The binder covers a largely helical surface of an anti-sigma factor antagonist from Amycolatopsis, where exposed nonpolar side chains and an adjoining loop lie beside a group of arginines. The binder is an antibody Fv.

Target sequence: MTDYRAPASDPPRSTRRFVSPLDISITASAIDTVVTVSGEIDLSVSDDLRKAFDEELRFKPGVLIADLSAVTFCDSSGFTVFVQTRANAEEAGVPFILVTQERALLRPMSLLGLDAVLTVHPTLDSARDVLTR

Starting heavy and light chains: VH: QVQLVQSGAEVKKPGSSVKVSCKASGGTSNVYSIHWVRQAPGQGLEWIGRILMIFVTANYNQKFKGRATITADKSTSTAYMELSSLRSEDTAVYYCARQDIGKGLQGPYWGQGTLVTVSS VL: QIQLTQSPSSLSASVGDRVTITCSASSSVDAMYWYQQKPGKAPKAWIYYTSKLESGVPSRFSGSGSGTDYTLTISSLQPEDFATYYCQQSNSNSVTFGGGTKVEIK

Here is the predicted structure of the unmutated complex.
Amino acid sequence: MTDYRAPASDPPRSTRRFVSPLDISITASAIDTVVTVSGEIDLSVSDDLRKAFDEELRFKPGVLIADLSAVTFCDSSGFTVFVQTRANAEEAGVPFILVTQERALLRPMSLLGLDAVLTVHPTLDSARDVLTR
Amino acid sequence: QVQLVQSGAEVKKPGSSVKVSCKASGGTSNVYSIHWVRQAPGQGLEWIGRILMIFVTANYNQKFKGRATITADKSTSTAYMELSSLRSEDTAVYYCARQDIGKGLQGPYWGQGTLVTVSS
Amino acid sequence: QIQLTQSPSSLSASVGDRVTITCSASSSVDAMYWYQQKPGKAPKAWIYYTSKLESGVPSRFSGSGSGTDYTLTISSLQPEDFATYYCQQSNSNSVTFGGGTKVEIK
Repeated sequence: MTDYRAPASDPPRSTRRFVSPLDISITASAIDTVVTVSGEIDLSVSDDLRKAFDEELRFKPGVLIADLSAVTFCDSSGFTVFVQTRANAEEAGVPFILVTQERALLRPMSLLGLDAVLTVHPTLDSARDVLTR
Repeated sequence: QVQLVQSGAEVKKPGSSVKVSCKASGGTSNVYSIHWVRQAPGQGLEWIGRILMIFVTANYNQKFKGRATITADKSTSTAYMELSSLRSEDTAVYYCARQDIGKGLQGPYWGQGTLVTVSS
Repeated sequence: QIQLTQSPSSLSASVGDRVTITCSASSSVDAMYWYQQKPGKAPKAWIYYTSKLESGVPSRFSGSGSGTDYTLTISSLQPEDFATYYCQQSNSNSVTFGGGTKVEIK
């Protein structure tokens, strides 16, 4: 039984950023990993986003949260990343949660029926409450 | 440029089943849904169900649960709708419609319709 | 399952008239979608996300609403606007259509 990820202590959280047209910030703790994304998600940045999720899933966090609160647009390439990440997270036994209230994301999800397969919370606090205790 | 081509018209007897196909071409996204909608003569549109192609996951109008089965073959981009225990009130034009998401609206794109006639 | 009630079920109006079609949902929905259908043809997407016009839809068409109450308006009816109009909602469990509104010209 081996755990290569160092135990995170309560504050400060571990934070990483990727160099990208898309601003991605990753904050990991003992209980969750939050991938915070801002800007517009399209084909030019979708690989960077996919790689970020793939890397964080290797650590098998208690929950993987995509905080999309500052995302103002998402096309099919971005939704492909979220669908693929949800499938990968399920295989790894990791809950995957999206955080957004933006109609630019919610309406396409409703049109496609994606909200039946992707878990969405309106706030980061709500998403973290899934793991209370 | 998205095109949906459906299988041809069918005449069926009560109690039998019908399976209608819908082949999608010309799209660039792999995240899309195929909806099945029927319209009886002189009547409105009635949603049967949809299939999310990337997961091959179907959702149904509760009215059709137990009679309708929606499946897909991802390798050929083809969706299928099978309706069993046919009755005369199932006579309708059956449409498939592809719903995409992108910059601006991309669909839904509708197939040409398949007339299914149920008569004894 | 969300039910959509369209009103009126049919109407007759003159060229140039303002026409309003309503769609009432049994519970709150996030957006409403509208389709135009002419006899013998598949429906055409007309208005999406409540108020956005599909490509090629004339600017005399508009959509509005929120919650449970939505409208489609034609500001000045033209002969080519003869059709049946359907509202539609979509959520994670189901898609529902309204019963349709047939628009006839006098």

All structures and changes in binding described here are computed, not measured. Numbering is sequential along each chain. Binder residues are marked heavy or light, and unmarked residues belong to the target. Each variant is compared with its parent, the best design up to that point.

## Variant 1

Heavy p.Ser29Phe and p.Arg50Glu are combined with light p.Ser90Thr. In the parent, heavy Ser29 grazes Ser76, heavy Arg50 skims Ser110 through Gly113, and light Ser90 hydrogen-bonds to Ser110 and rests against Leu111. If these changes were made, binding would probably be severely compromised. No reliable complex emerges, so the charge reversal and the added bulk both remain suspects.

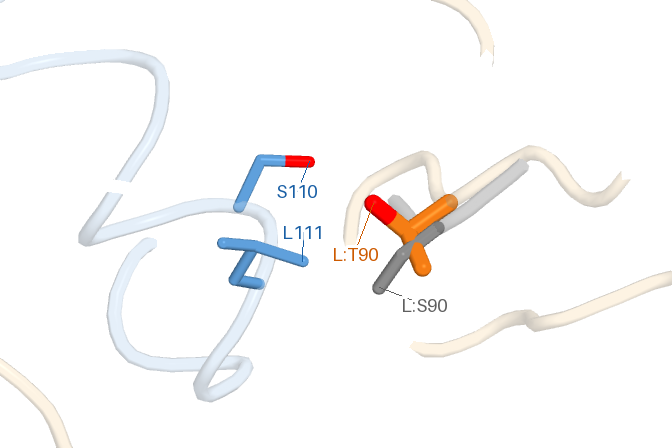
Light p.Ser90Thr is overlaid on the parent's pose near Ser110 and Leu111, with the old side chain gray, the new one orange and target residues blue. These views use one predicted model apiece and draw its polar contacts as dashes; the discussion ignores those that don't recur across predictions.

## Variant 2

Heavy p.Ser29Gly and p.Lys103Leu replace side chains that graze Ser76 and contact Phe73, respectively. Binding is expected to stay about level with the parent. Heavy Gly29 has no steady contact, while heavy Leu103 keeps Phe73 and adds Ala104. Heavy Ser33 loses its hydrogen bond to the Leu112 backbone, perhaps offsetting the extra packing.

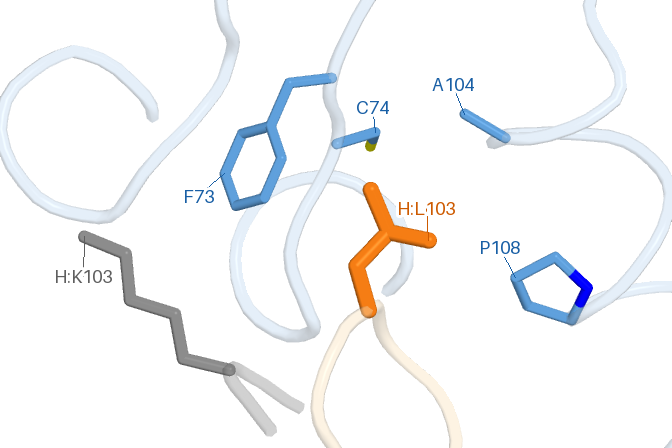
Heavy p.Lys103Leu is shown near Phe73 and Ala104, with the parent overlaid on the new pose.

## Variant 3

Heavy p.Ser29Gly, beside Ser76, is paired with light p.Ala31Ser, where the alanine rests against Arg107. The pair is roughly neutral for predicted affinity. Heavy Gly29 again lacks a steady contact and light Ser31 only brushes Arg107, suggesting that neither original contact contributes much.

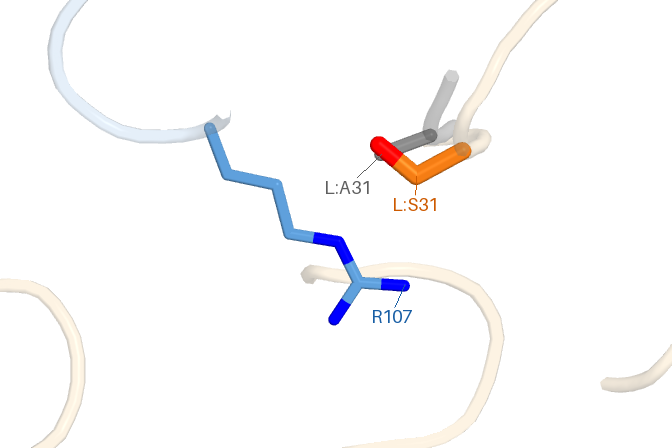
Light p.Ala31Ser is shown beside Arg107.

## Variant 4

Light p.Ala31Tyr and p.Ser92Trp replace small residues lying against Arg107 and Asp115, respectively. The predicted verdict is a large loss. The binder cannot be placed with confidence, possibly because one or both sites lack room for an aromatic ring.

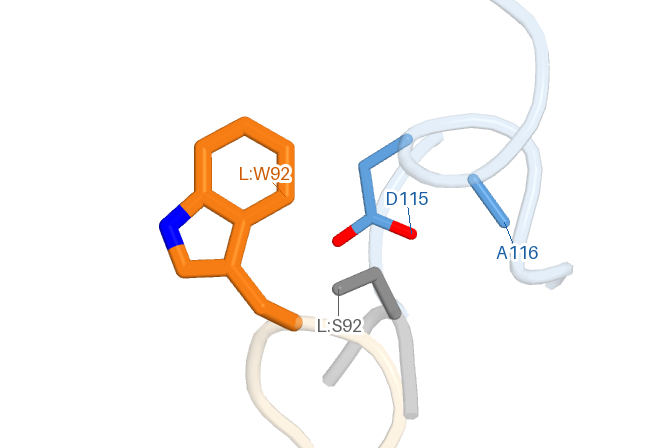
Light p.Ser92Trp is shown with Asp115 and Ala116.

## Variant 5

Light p.Asp30Glu lengthens an acid that forms salt bridges with Arg103 and Arg107, and light p.Tyr49Thr removes a ring contacting Arg107, Pro108 and Leu111. Modelled binding is sharply down against the parent. No dependable structure results, but lost ring packing or disturbed salt-bridge geometry could be responsible.

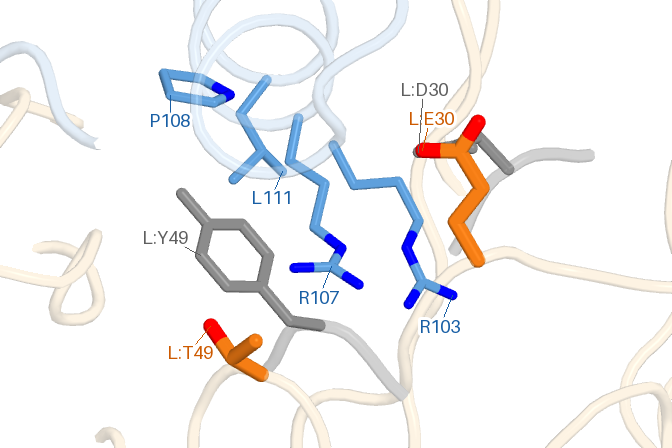
Light p.Asp30Glu and p.Tyr49Thr are shown with Arg103, Arg107, Pro108 and Leu111.

## Variant 6

Light p.Asp30Arg, p.Asn91Ser and p.Ser92Ile alter, in order, the partner of Arg103 and Arg107, a residue brushing Ser110 and Asp115, and a contact with Asp115. With these changes, binding would probably be much weaker. The binding geometry is uncertain, although repulsion between light Arg30 and the target arginines is a plausible cause.

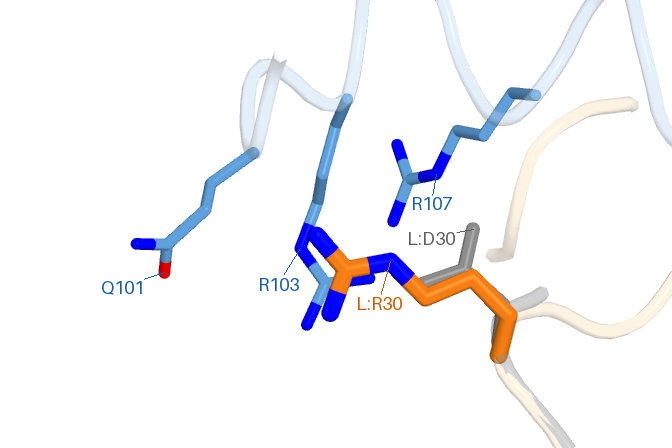
Light p.Asp30Arg is overlaid on the parent's pose near Gln101, Arg103 and Arg107.

## Variant 7

Heavy p.Phe55Leu replaces a ring lying against Val83, Arg86, Ala87 and Val117, and heavy p.Thr57Ala trims a residue with no steady contact. Binding is expected to increase, and this variant becomes the parent. Heavy Leu55 keeps Val83 and Val117, heavy Ala57 grazes Val117, and light Tyr49 loses Leu111. Smaller nonpolar side chains may fit the valines better, but the contacts alone do not explain the gain.

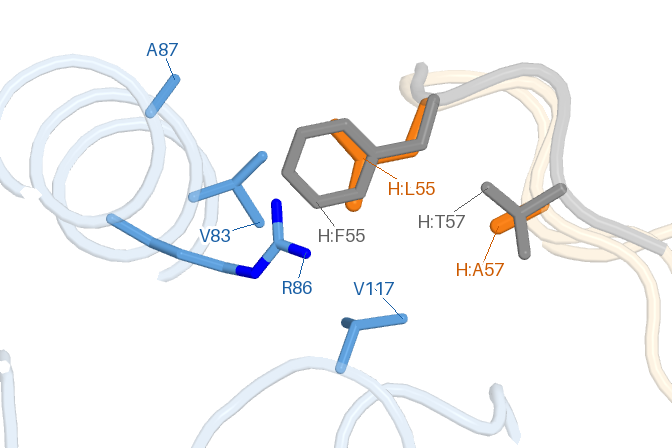
Heavy p.Phe55Leu and p.Thr57Ala are shown with Val83, Arg86, Ala87 and Val117.

## Variant 8

Heavy p.Asn30Ser, p.Tyr32Asp and p.Leu52His affect, respectively, a hydrogen bond to Thr80, a marginal contact with Leu112 and packing against Leu114. Together they greatly reduce predicted affinity. No credible pose is available, but a charge and a polar ring probably suit these target leucines poorly.

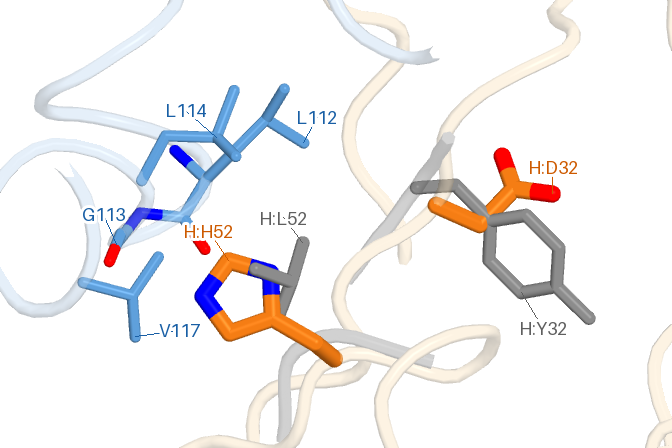
Heavy p.Leu52His and p.Tyr32Asp are overlaid on the parent's pose near Leu112, Leu114 and Val117.

## Variant 9

Heavy p.Asn30Tyr replaces the hydrogen-bond partner of Thr80, and heavy p.Tyr32Ile a ring grazing Leu112. Heavy p.Ile101Leu reshapes a side chain that, in this parent, contacts Ser76, Phe79, Pro108 and Leu112. The computed verdict is a loss.

Heavy Ile32 and heavy Leu101 retain their predecessors' contacts, but heavy Tyr30 has no steady partner and heavy Val31 also leaves Thr80. Disengagement from Thr80 may outweigh the contacts gained, which include a backbone hydrogen bond between heavy Gly102 and Ser76.

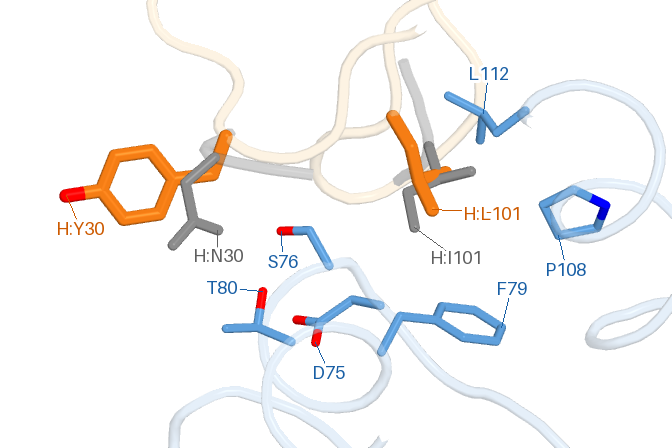
Heavy p.Ile101Leu and p.Asn30Tyr are shown with Ser76, Phe79, Thr80, Pro108 and Leu112.

## Variant 10

Heavy p.Ile54Thr alters a residue packed against Thr80 and Val83, and heavy p.Ala57Ile enlarges one that just reaches Val117. Predicted binding is down against the parent. Heavy Ile57 now sits against Val117, but heavy Thr54 only skims Val83. Lost nonpolar contact with the helix may cost more than the loop contact returns.

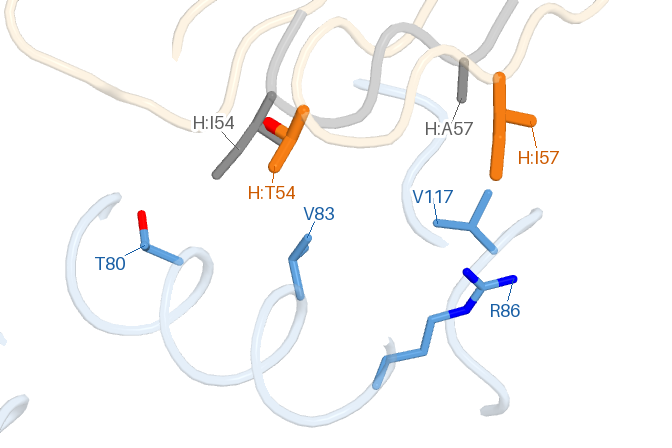
Heavy p.Ile54Thr and p.Ala57Ile are shown with Thr80, Val83, Arg86 and Val117.

## Variant 11

Light p.Tyr49Gln removes a ring resting on Arg107, and light p.Gln88Pro replaces a residue grazing Leu111. If both were made, binding would probably suffer badly. Neither new residue holds a target contact. Light Asp30 loses its salt bridge and hydrogen bond to Arg107, while light Tyr33 trades Leu111 for Arg107. Either the missing ring or the proline's backbone constraint could drive this rearrangement.

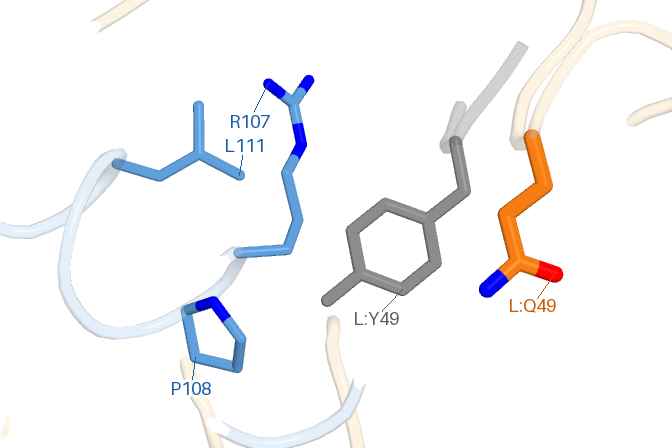
Light p.Tyr49Gln is shown with Arg107, Pro108 and Leu111.

## Variant 12

Heavy p.Asn30Ser and p.Leu55His accompany light p.Ser90Tyr. In the parent, heavy Asn30 hydrogen-bonds to Thr80, heavy Leu55 contacts Val83 and Val117, and light Ser90 hydrogen-bonds to Ser110 and touches Leu111. Binding is expected to fall steeply.

Heavy Ser30 preserves the Thr80 bond, but heavy His55 loses Val83, and light Tyr90 keeps only Leu111. Heavy His35 also loses its hydrogen bond to the Leu111 backbone. The bulky tyrosine may disrupt this polar network, and histidine may match the valines poorly.

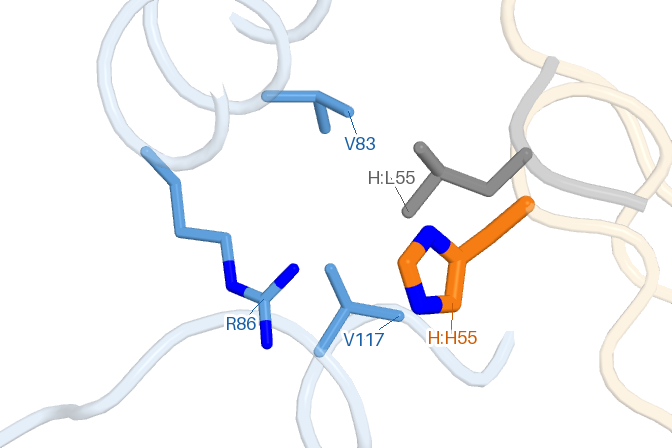
Heavy p.Leu55His is shown with Val83, Arg86 and Val117.

## Variant 13

Heavy p.Tyr32Lys, p.Leu55Ile and p.Ile101Asn replace, in order, a slight contact with Leu112, packing against Val83 and Val117, and packing among Ser76, Phe79, Pro108 and Leu112. The combination strongly reduces modelled affinity. Without a trustworthy structure the cause is open, though polar heavy Asn101 seems ill suited to its mostly hydrophobic site.

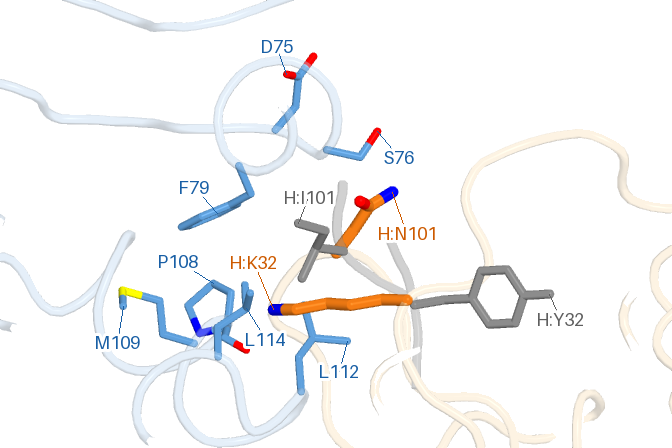
Heavy p.Ile101Asn and p.Tyr32Lys are overlaid on the parent's pose near Ser76, Phe79, Pro108 and Leu112.

## Variant 14

Heavy p.Arg50Thr removes an arginine that, in this parent, hydrogen-bonds to the Ser110 and Leu111 backbone and lies against Leu112 and Gly113. Heavy p.Leu55Gln replaces the contact with Val83 and Val117. The prediction is a large loss.

Heavy Thr50 has no stable contact, probably being too short, and heavy Gln55 keeps only Val83. Light Asn93 gains Ala116, but light Asp30 loses its salt bridges, suggesting a disturbance across both chains.

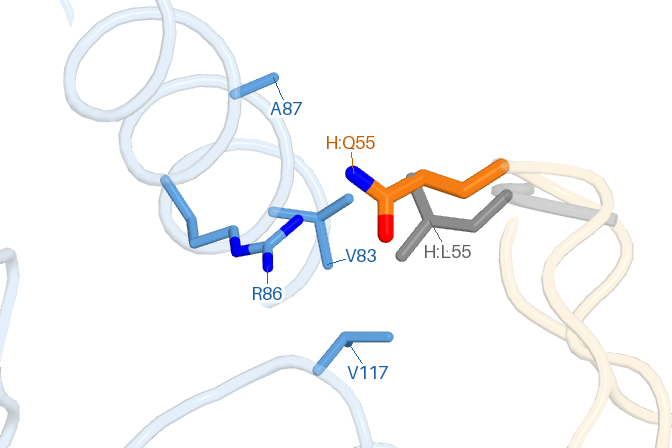
Heavy p.Leu55Gln is shown with Val83, Arg86, Ala87 and Val117.

## Variant 15

Heavy p.Val31Glu replaces a valine nestled among Ser76, Phe79, Thr80 and Leu114, and heavy p.Ile54Tyr an isoleucine against Thr80 and Val83. Computed binding is far below the parent's. No convincing complex is obtained, and a buried charge or a crowded ring could each account for this.

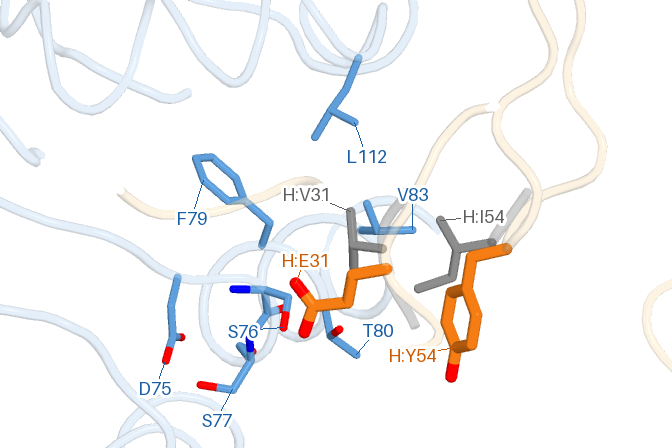
Heavy p.Val31Glu and p.Ile54Tyr are overlaid on the parent's pose near Ser76, Phe79, Thr80 and Val83.

## Variant 16

Heavy p.Ser29Thr and p.Ser33Phe are combined with light p.Ser92Gly. Heavy Ser29 grazes Ser76, heavy Ser33 touches Leu112 and hydrogen-bonds to its backbone, and light Ser92 rests against Asp115. If these changes were made, binding would probably be greatly improved, and all three are kept.

The binder shifts on the target. Heavy Phe33 lies against Gly113 and Leu114, heavy Thr29 has no steady contact, and light Gly92 brushes Ser110. Heavy Val31, heavy Leu52 and heavy Ile54 gain Val83, Val117 and Gln84, respectively, while hydrogen bonds from heavy Asn30, heavy His35 and heavy Arg50 are lost. Broader nonpolar packing may outweigh those bonds, with the glycine perhaps easing the shift, but no single change can be credited.

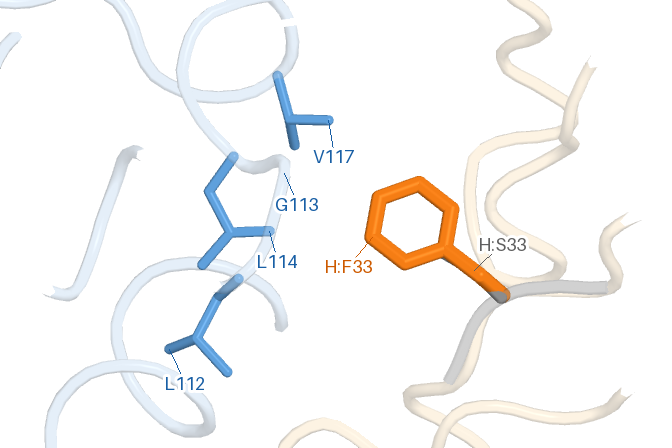
Heavy p.Ser33Phe is shown near Leu112, Gly113, Leu114 and Val117, with the parent overlaid on the new pose.

## Best design and target preferences

Variant 16 ranks highest, with predicted binding far better than that of the start. It carries heavy p.Ser29Thr, p.Ser33Phe, p.Phe55Leu and p.Thr57Ala, together with light p.Ser92Gly.

Final sequences: VH: QVQLVQSGAEVKKPGSSVKVSCKASGGTTNVYFIHWVRQAPGQGLEWIGRILMILVAANYNQKFKGRATITADKSTSTAYMELSSLRSEDTAVYYCARQDIGKGLQGPYWGQGTLVTVSS VL: QIQLTQSPSSLSASVGDRVTITCSASSSVDAMYWYQQKPGKAPKAWIYYTSKLESGVPSRFSGSGSGTDYTLTISSLQPEDFATYYCQQSNGNSVTFGGGTKVEIK

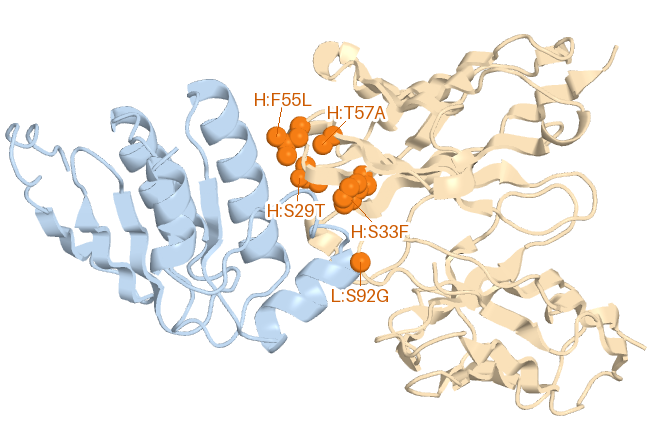
The final complex is shown with the target pale blue, the binder pale orange and side chains that differ from the start as orange spheres.

The predictions favor a mainly nonpolar heavy-chain surface. Aliphatic residues at heavy positions 31, 54 and 55 cover the helix from Thr80 to Ala87, while heavy Phe33 and heavy Leu52 cover the loop from Gly113 to Val117. Heavy Ile101 meets Phe79 and Leu114, and heavy Leu105 meets Leu111 and Leu112. Around this core, the long heavy Arg50 reaches Gly113, and heavy Gln99 and the heavy Gly102 backbone supply hydrogen bonds. On the light chain, the favored pattern is Asp at position 30 facing target Arg107, Tyr at 49 near target Leu111, and small residues at 31, 90 and 92.

Because every variant combines changes, these position-level preferences are inferences. The predictions argue against polar or charged replacements in the hydrophobic core, bulk at the small light-chain sites, and removal of heavy Arg50, light Asp30 or light Tyr49.